The target was argininosuccinate lyase from an unclassified Mesorhizobium.

Target sequence: MNITLAKTAFTRTASALVVAAGLLSAGVASAHERWVNINNAGSSEIVGVYIKNIDTPWWGRDLLGSYYIDAGYEMTVDPRRPEGYCRFDVLMQFADGSETVAWDQNLCVLTDLIVDESGYYTI

Starting binder sequence: MPEVTRVVREGDELRVDIDDPDPTFEELAAIALRYFRQNRDVRVVTVEFRRADGSLRSSSLIPILPAAVQ

In silico complex, binder last:
């Protein structure tokens, strides 16, 4: 087997950089889900939900896909790209043509938005 | 993959309990799609789950009808 000096060199070569980064990445990389539950307290269906970073000037894709949120129902939506960033704007489009925007929401802690055609609140 | 622990039919709604305290949207949608395929007369699948703090939460999935109908 290797002599003591070879053991020291092997330890320096193999372990310090790889082990610290690799092992901690698995635990730290536990993905933050940035979902929020949209509660329709209005009278019209919610037909579109868009979420963007507060720093982005454009809305992305409709997060409802082939679903909608009927009056009195709730649905979970997820921006799908959580990278440790928590500050989002949330747009709800209603079937009657109205829109409600929840600016600058902390989606790392917020779990529910209660919305209607004229406003929103959080619990 | 969340495990379904209970399914209850109430009219045109299926209520589905799962054992995951923090399901993803894709997991919720996959569960709902399975039950829509098996139950053609269901309009709403509501997935219920218990959060780690013990509170109950639900998400109701209601598909838009095909474009030919709308």
């Amino acid at each position: 087997m290797n002599i003591t000096l070879a053991k020291t060199a092997f330890t320096r070569t193999a372990s310090a950089l790889v082990v610290a980064a690799g092992l901690l990445s698995a635990g730290v990389a536990s993905a933050h889900e940035r979902w929020v539950n949209i509660n329709n307290a209005g009278s019209s269906e919610i037909v579109g939900v868009y979420i963007k970073n507060i720093d982005t000037p454009w809305w992305g894709r409709d997060l409802l896909g082939s679903y909608y949120i009927d009056a009195g129902y709730e649905m979970t939506v997820d921006p799908r790209r959580p990278e440790g960033y928590c500050r989002f704007d949330v747009l709800m489009q209603f079937a009657d043509g109205s829109e409600t925007v929840a600016w600058d929401q902390n989606l790392c802690v917020l779990t529910d938005l209660i919305v209607d055609e004229s406003g929103y609140y959080t619990i | 993959m969340p495990e379904v622990t209970r399914v209850v039919r109430e009219g045109d709604e299926l209520r589905v309990d799962i054992d995951d305290p923090d399901p993803t949207f894709e997991e919720l949608a996959a569960i709902a799609l399975r039950y829509f395929r098996q139950n053609r007369d269901v309009r709403v699948v509501t997935v219920e789950f218990r959060r780690a703090d013990g509170s109950l939460r639900s998400s109701s999935l209601i598909p838009i009808l095909p474009a030919a109908v709308q």

All structures and outcomes below were computed predictions, and none was measured in an experiment.

## Candidate 1: I64K

With I64K, binding was expected to increase relative to the starting design. The binder's loop residue I64 had rested against target S66, Y67 and Y68, with a backbone hydrogen bond to S66. Lysine kept these contacts and added a salt bridge to target D62 and hydrogen bonds to the backbones of target V47 and G65. Its long stem apparently preserved the packing while its amine reached polar partners. This candidate became the incumbent.

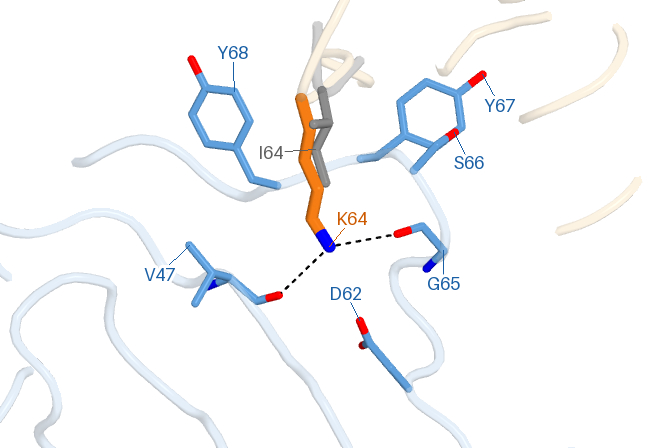
I64K with target V47, D62 and G65 to Y68, showing the old side chain in gray, the new one in orange and target residues in blue. Dashes in these pictures mark polar contacts in a single prediction; the text goes by what most predictions agree on, which may be fewer bonds.

## Candidate 2: S58N and I62K

S58N with I62K greatly weakened predicted affinity. In the incumbent, strand residue S58 hydrogen-bonded to target E74, while loop residue I62 lay against target Y68 and Y73 and shared a backbone hydrogen bond with Y68. The variant could not be placed reliably. A charge may have suited these aromatic rings poorly, but either swap could have been responsible.

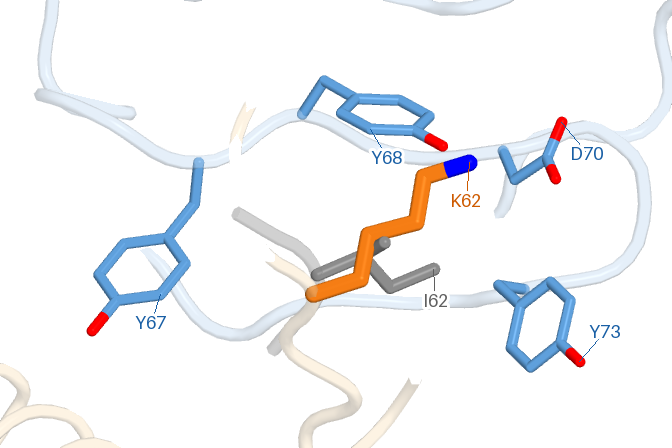
I62K laid onto the earlier pose, with target Y67, Y68, D70 and Y73.

## Candidate 3: E26D and I62T

When the binder took on E26D and I62T, its modelled engagement was severely impaired. Binder E26, in the first helix, had formed a salt bridge with target R80. Aspartate kept the charge with less reach, while threonine offered the target tyrosines less hydrophobic surface. No dependable complex emerged, and the two effects could not be separated.

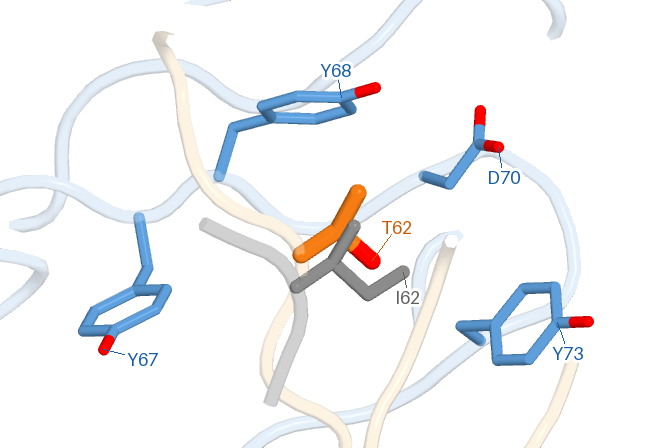
I62T with target Y67, Y68, D70 and Y73.

## Candidate 4: S59V and I62Y

In the mutant carrying S59V and I62Y, predicted binding was sharply diminished. Valine lacked the hydroxyl with which binder strand residue S59 had bonded to the backbone of target T76, and tyrosine may have crowded target Y68 and Y73. The binder's position was too uncertain to test either explanation.

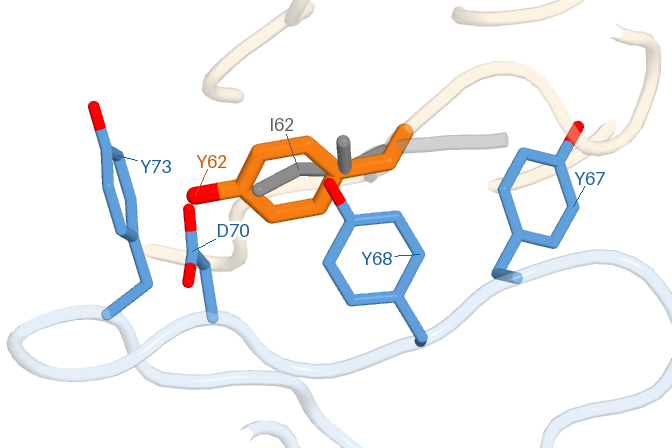
I62Y superimposed on the earlier pose, beside target Y67, Y68, D70 and Y73.

## Candidate 5: E26D and I62G

When E26D and I62G were applied, computed binding went down steeply. Glycine removed the side chain that had covered target Y68 and Y73 and probably loosened the loop. No reliable arrangement was found, and a cost from the shorter acid facing target R80 could not be excluded.

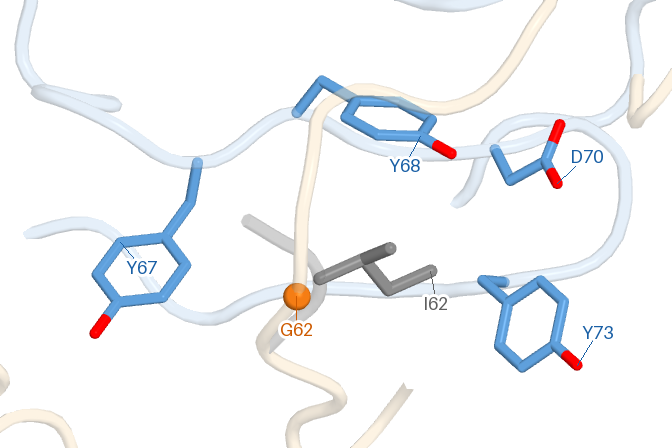
I62G laid onto the earlier pose, near target Y67, Y68, D70 and Y73.

## Candidate 6: R57V

With R57V, binding was expected to fall far below that of the incumbent. R57, on the binder's fourth strand, had made a hydrogen bond to target T111 and a salt bridge to target D112. A short, nonpolar valine could supply neither, and the variant had no well-defined placement. Arginine's reach and charge therefore appeared important.

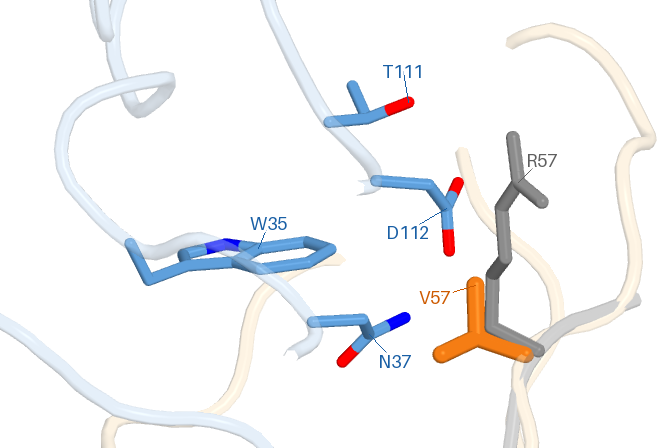
R57V overlaid on the earlier pose, with target W35, N37, T111 and D112.

## Candidate 7: L28S and K64Y

L28S with K64Y weakened predicted affinity by a large margin. Serine shortened the binder helix residue that had leaned on target T76, and tyrosine removed the charge that had paired with target D62. Either loss might explain why the complex could no longer be modelled with confidence.

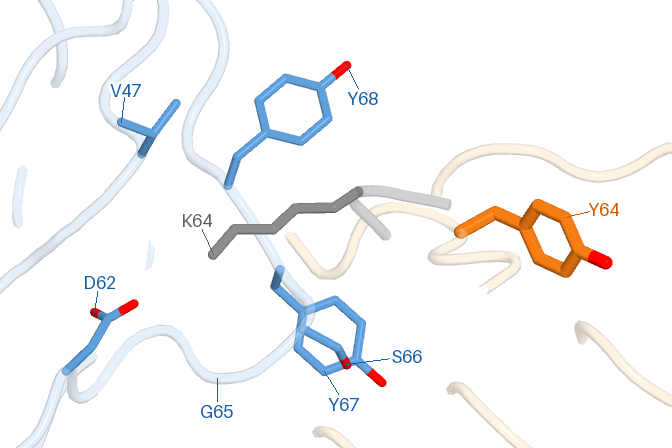
K64Y laid onto the earlier pose, with target V47, D62 and G65 to Y68.

## Candidate 8: R51K

When the binder took on R51K, its predicted engagement was essentially preserved. R51, on the binder's third strand, had touched target W35 and formed a salt bridge with target E33. Lysine kept only the tryptophan contact, suggesting that this salt bridge contributed little. The swap was not carried forward.

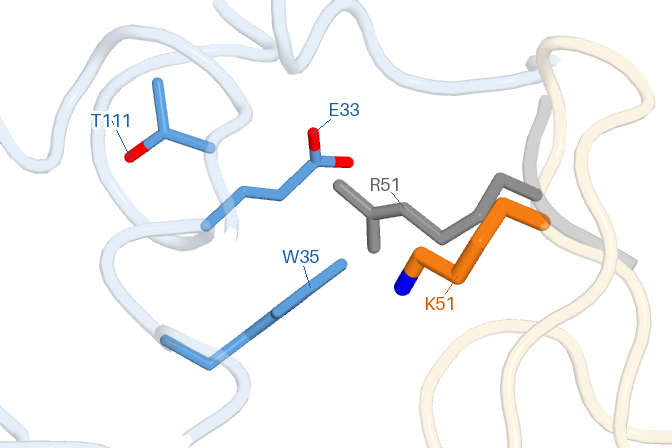
R51K with target E33, W35 and T111.

## Candidate 9: I62E

In mutant I62E, computed binding was greatly diminished. A carboxylate replaced the hydrocarbon lying against target Y68 and Y73, and no trustworthy pose remained. This single swap showed that changing binder position 62 could be enough to disrupt the modelled interface, plausibly because a charged group is costly to shield from water against aromatic rings.

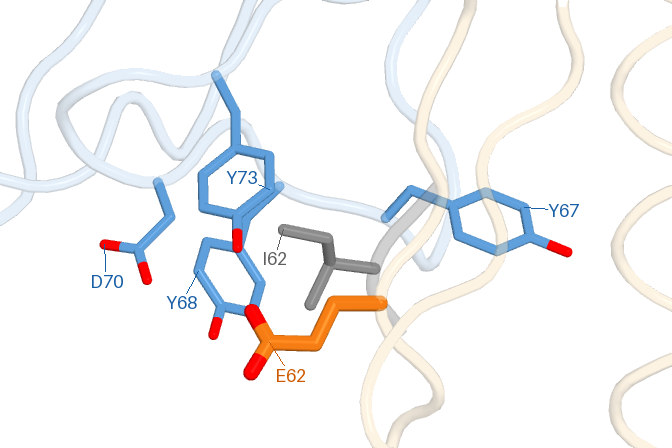
I62E overlaid on the earlier pose, with target Y67, Y68, D70 and Y73.

## Candidate 10: D22E and A52V

When D22E and A52V were applied, predicted binding stayed roughly flat. Binder loop residue D22 had hydrogen-bonded to target W35. Glutamate instead rested against that ring and approached the like charge of target E33, so gains and losses may have cancelled. Binder position 52 had no lasting target contact in either form. Neither swap was retained.

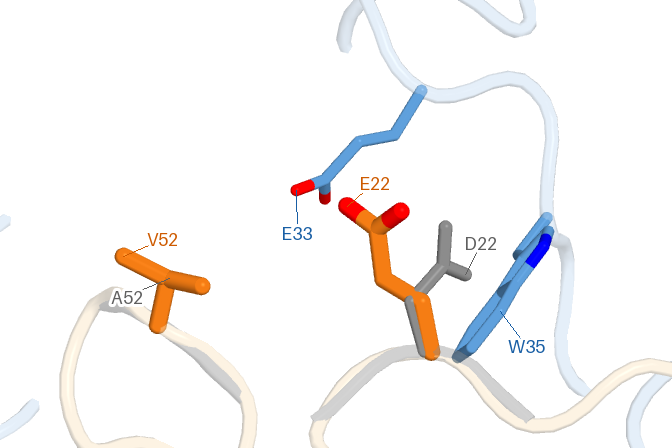
D22E and A52V with target E33 and W35, the old binder laid onto the new pose.

## Candidate 11: S58A

With S58A, binding was expected to decrease sharply relative to the incumbent. Alanine removed only the hydroxyl that had bonded to target E74, yet the binder could no longer be positioned reliably. That small polar contact probably helped to hold the binder's fourth strand against the target.

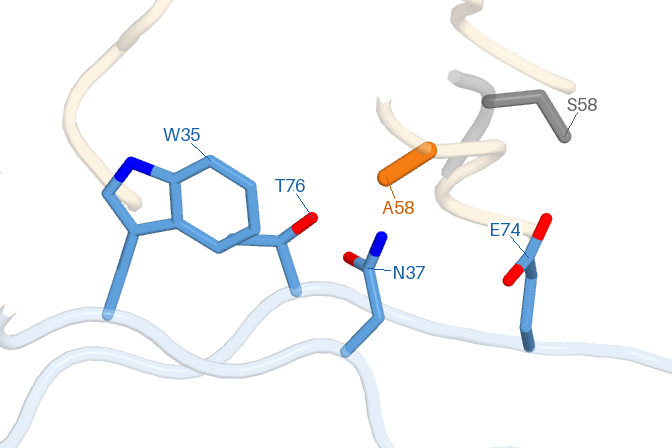
S58A laid onto the earlier pose, with target W35, N37, E74 and T76.

## Candidate 12: F25Q and E26D

F25Q with E26D greatly improved predicted affinity. Binder helix residue F25 had rested on target M75. Glutamine instead hydrogen-bonded to the backbones of target L63 and D78 and lay against target T76 and V77, while D26 maintained the salt bridge to target R80. The binder shifted, its S58 gaining a backbone hydrogen bond to target N37 and its L61 meeting target M75.

An amide satisfying exposed backbone groups offered a plausible explanation, although neither swap was tested alone. The result also pointed to position 62, more than E26D, as the likely problem in candidates 3 and 5. Both swaps joined I64K in the incumbent.

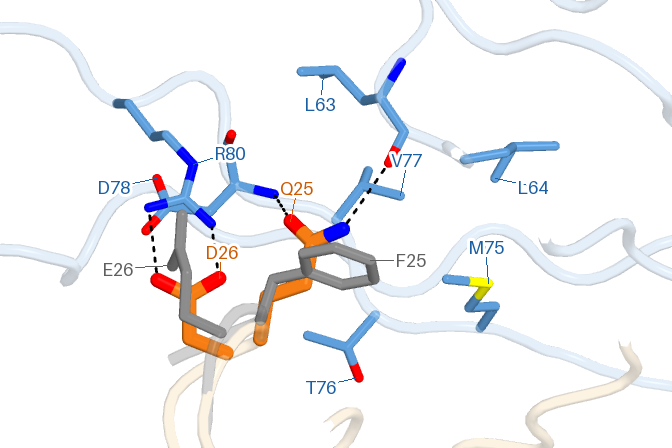
F25Q and E26D with target L63, L64, M75 to D78 and R80.

## Candidate 13: S60K

When the binder took on S60K, its computed engagement was heavily impaired. Binder strand residue S60 had sat against target Y73 and paired its backbone with that of target E74. The variant gave no credible pose, perhaps because a long, charged side chain did not fit where the two strands met.

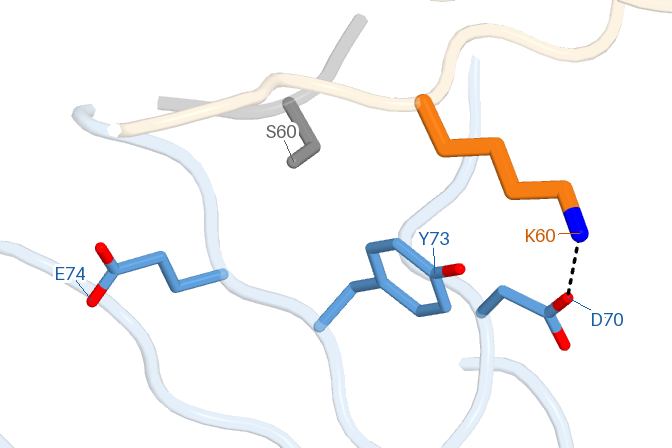
S60K with target D70, Y73 and E74.

## Candidate 14: S58Q and I62V

In the mutant carrying S58Q and I62V, predicted binding was much diminished. Binder Q58 still hydrogen-bonded to target E74 and also lay against it, but lost the backbone bond to target N37. V62 kept its contacts with target Y68 but, unlike isoleucine, did not reach target D70 or Y73. The binder moved, and its L61 left target M75. Both size changes may have spoiled the fit despite their conservative chemistry.

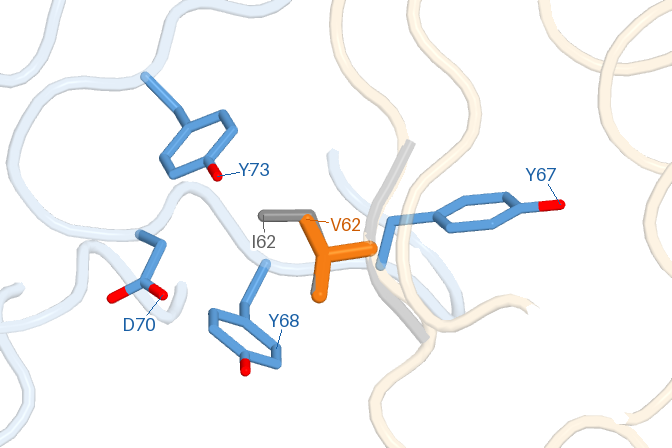
I62V with target Y67, Y68, D70 and Y73.

## Candidate 15: R51E and L65N

When R51E and L65N were applied, predicted binding went up. Binder R51 had rested on target W35, which glutamate only grazed. Binder loop residue L65 had made no persistent contact, and asparagine merely brushed target S66. These contacts did not explain the gain, and neither swap could be credited alone. Both were carried into the incumbent.

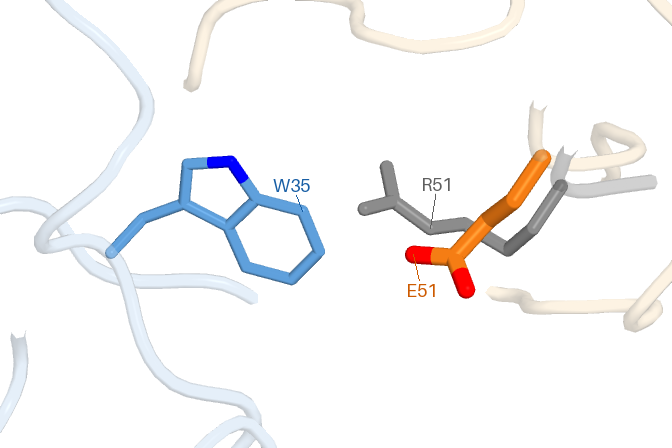
R51E with target W35.

## Candidate 16: D22K and T24Y

With D22K and T24Y, binding was expected to drop far below that of the incumbent. Binder D22 had touched target H32 and hydrogen-bonded to target W35, and lysine kept neither contact. Binder loop position 24 had no stable partner before or after. The pose changed, drawing binder Q25 off target T76. Since glutamate had been tolerated at position 22, charge reversal was a plausible cause, though the tyrosine may have contributed.

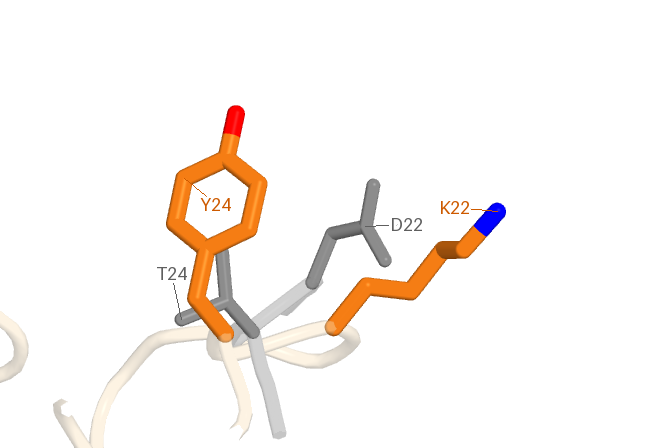
D22K and T24Y, with the old binder laid onto the new pose.

## Candidate 17: I62F and P63S

I62F with P63S severely weakened predicted affinity. Phenylalanine remained hydrophobic but brought a bulkier shape to target Y68 and Y73. Serine removed the proline ring that had met target Y67 and probably stiffened the binder's loop. The complex was too uncertain to distinguish crowding from lost packing or rigidity.

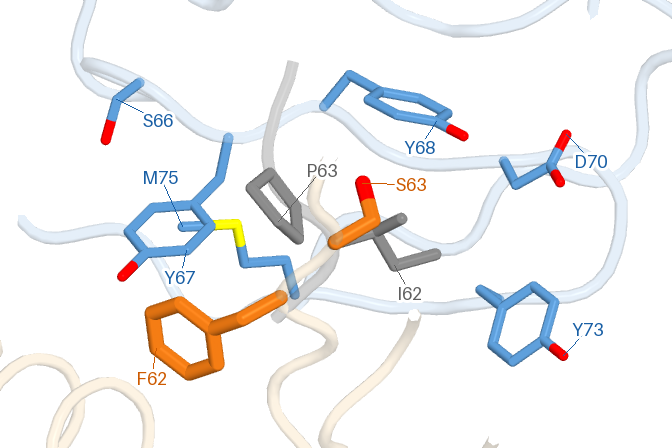
I62F and P63S laid onto the earlier pose, with target S66 to Y68, D70, Y73 and M75.

## Candidate 18: S58W

When the binder took on S58W, its modelled engagement was greatly impaired. A large indole replaced the hydroxyl bonded to target E74, and no convincing pose was obtained. Together with the alanine result and the paired swaps to asparagine and glutamine, this suggested that the site needed both small size and hydrogen bonding.

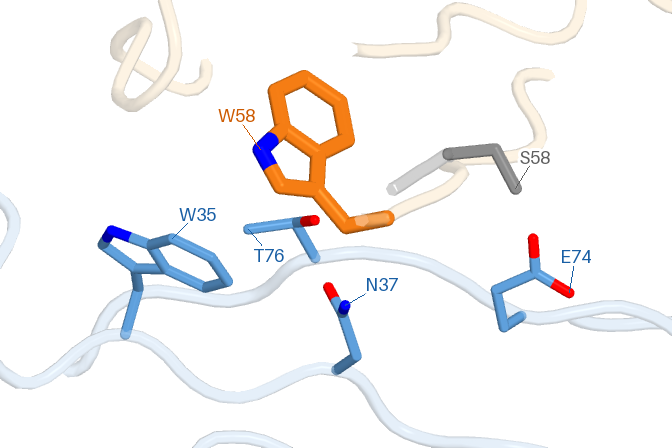
S58W overlaid on the earlier pose, with target W35, N37, E74 and T76.

## Candidate 19: P23A and I62V

In the mutant carrying P23A and I62V, predicted binding was diminished. Binder V62 again held target Y68 but lost target Y73. Also lost were the hydrogen bond from binder D22 to target W35, the contact of binder V44 with target Y73, and the salt bridge from binder R57 to target D112. Valine seemed too short, although removing proline 23, itself without a regular target contact, may have altered its loop.

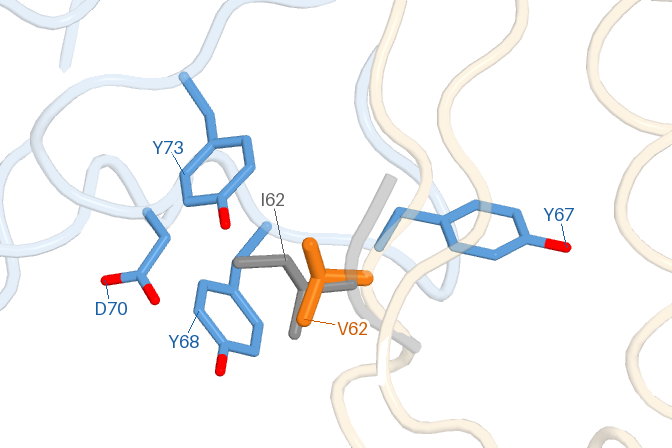
I62V beside target Y67, Y68, D70 and Y73.

## Final design

Candidate 15 was the best overall. It carried F25Q, E26D, R51E, I64K and L65N, and was predicted to bind far better than the starting design.

Final binder sequence: MPEVTRVVREGDELRVDIDDPDPTQDELAAIALRYFRQNRDVRVVTVEFREADGSLRSSSLIPKNPAAVQ

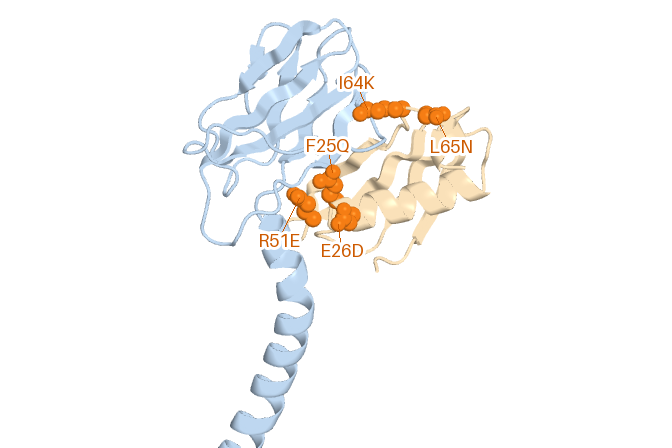
The final complex, with the target in pale blue, the binder in pale orange and side chains that differ from the start as orange spheres.

## What the predictions favored

Binder positions 57 to 64 carried most of the modelled interface. The predictions favored arginine at 57 for target T111 and D112, followed by small serines at 58 to 60 along target Y73, E74 and T76. Nonpolar L61, I62 and P63 covered target Y67, Y68, Y73 and M75. At 64, lysine was preferred, combining packing with a charge for target D62.

Elsewhere on the binder, the favored combination had an acid at 22 near target W35, glutamine at 25 for exposed target backbone, an acid at 26 for target R80, and leucine at 28 against target T76. Evidence for these positions, and for 59 and 63, came only from paired swaps, and 61 was never varied.

The predictions argued against trading binder R57 for a short nonpolar residue, removing or enlarging the hydroxyl side chain at 58, and placing lysine at 60 or a charge at 62. Every candidate that replaced I62 ranked lower, even with valine or phenylalanine, so although most carried a second swap, isoleucine remained the best-supported partner for target Y68 and Y73.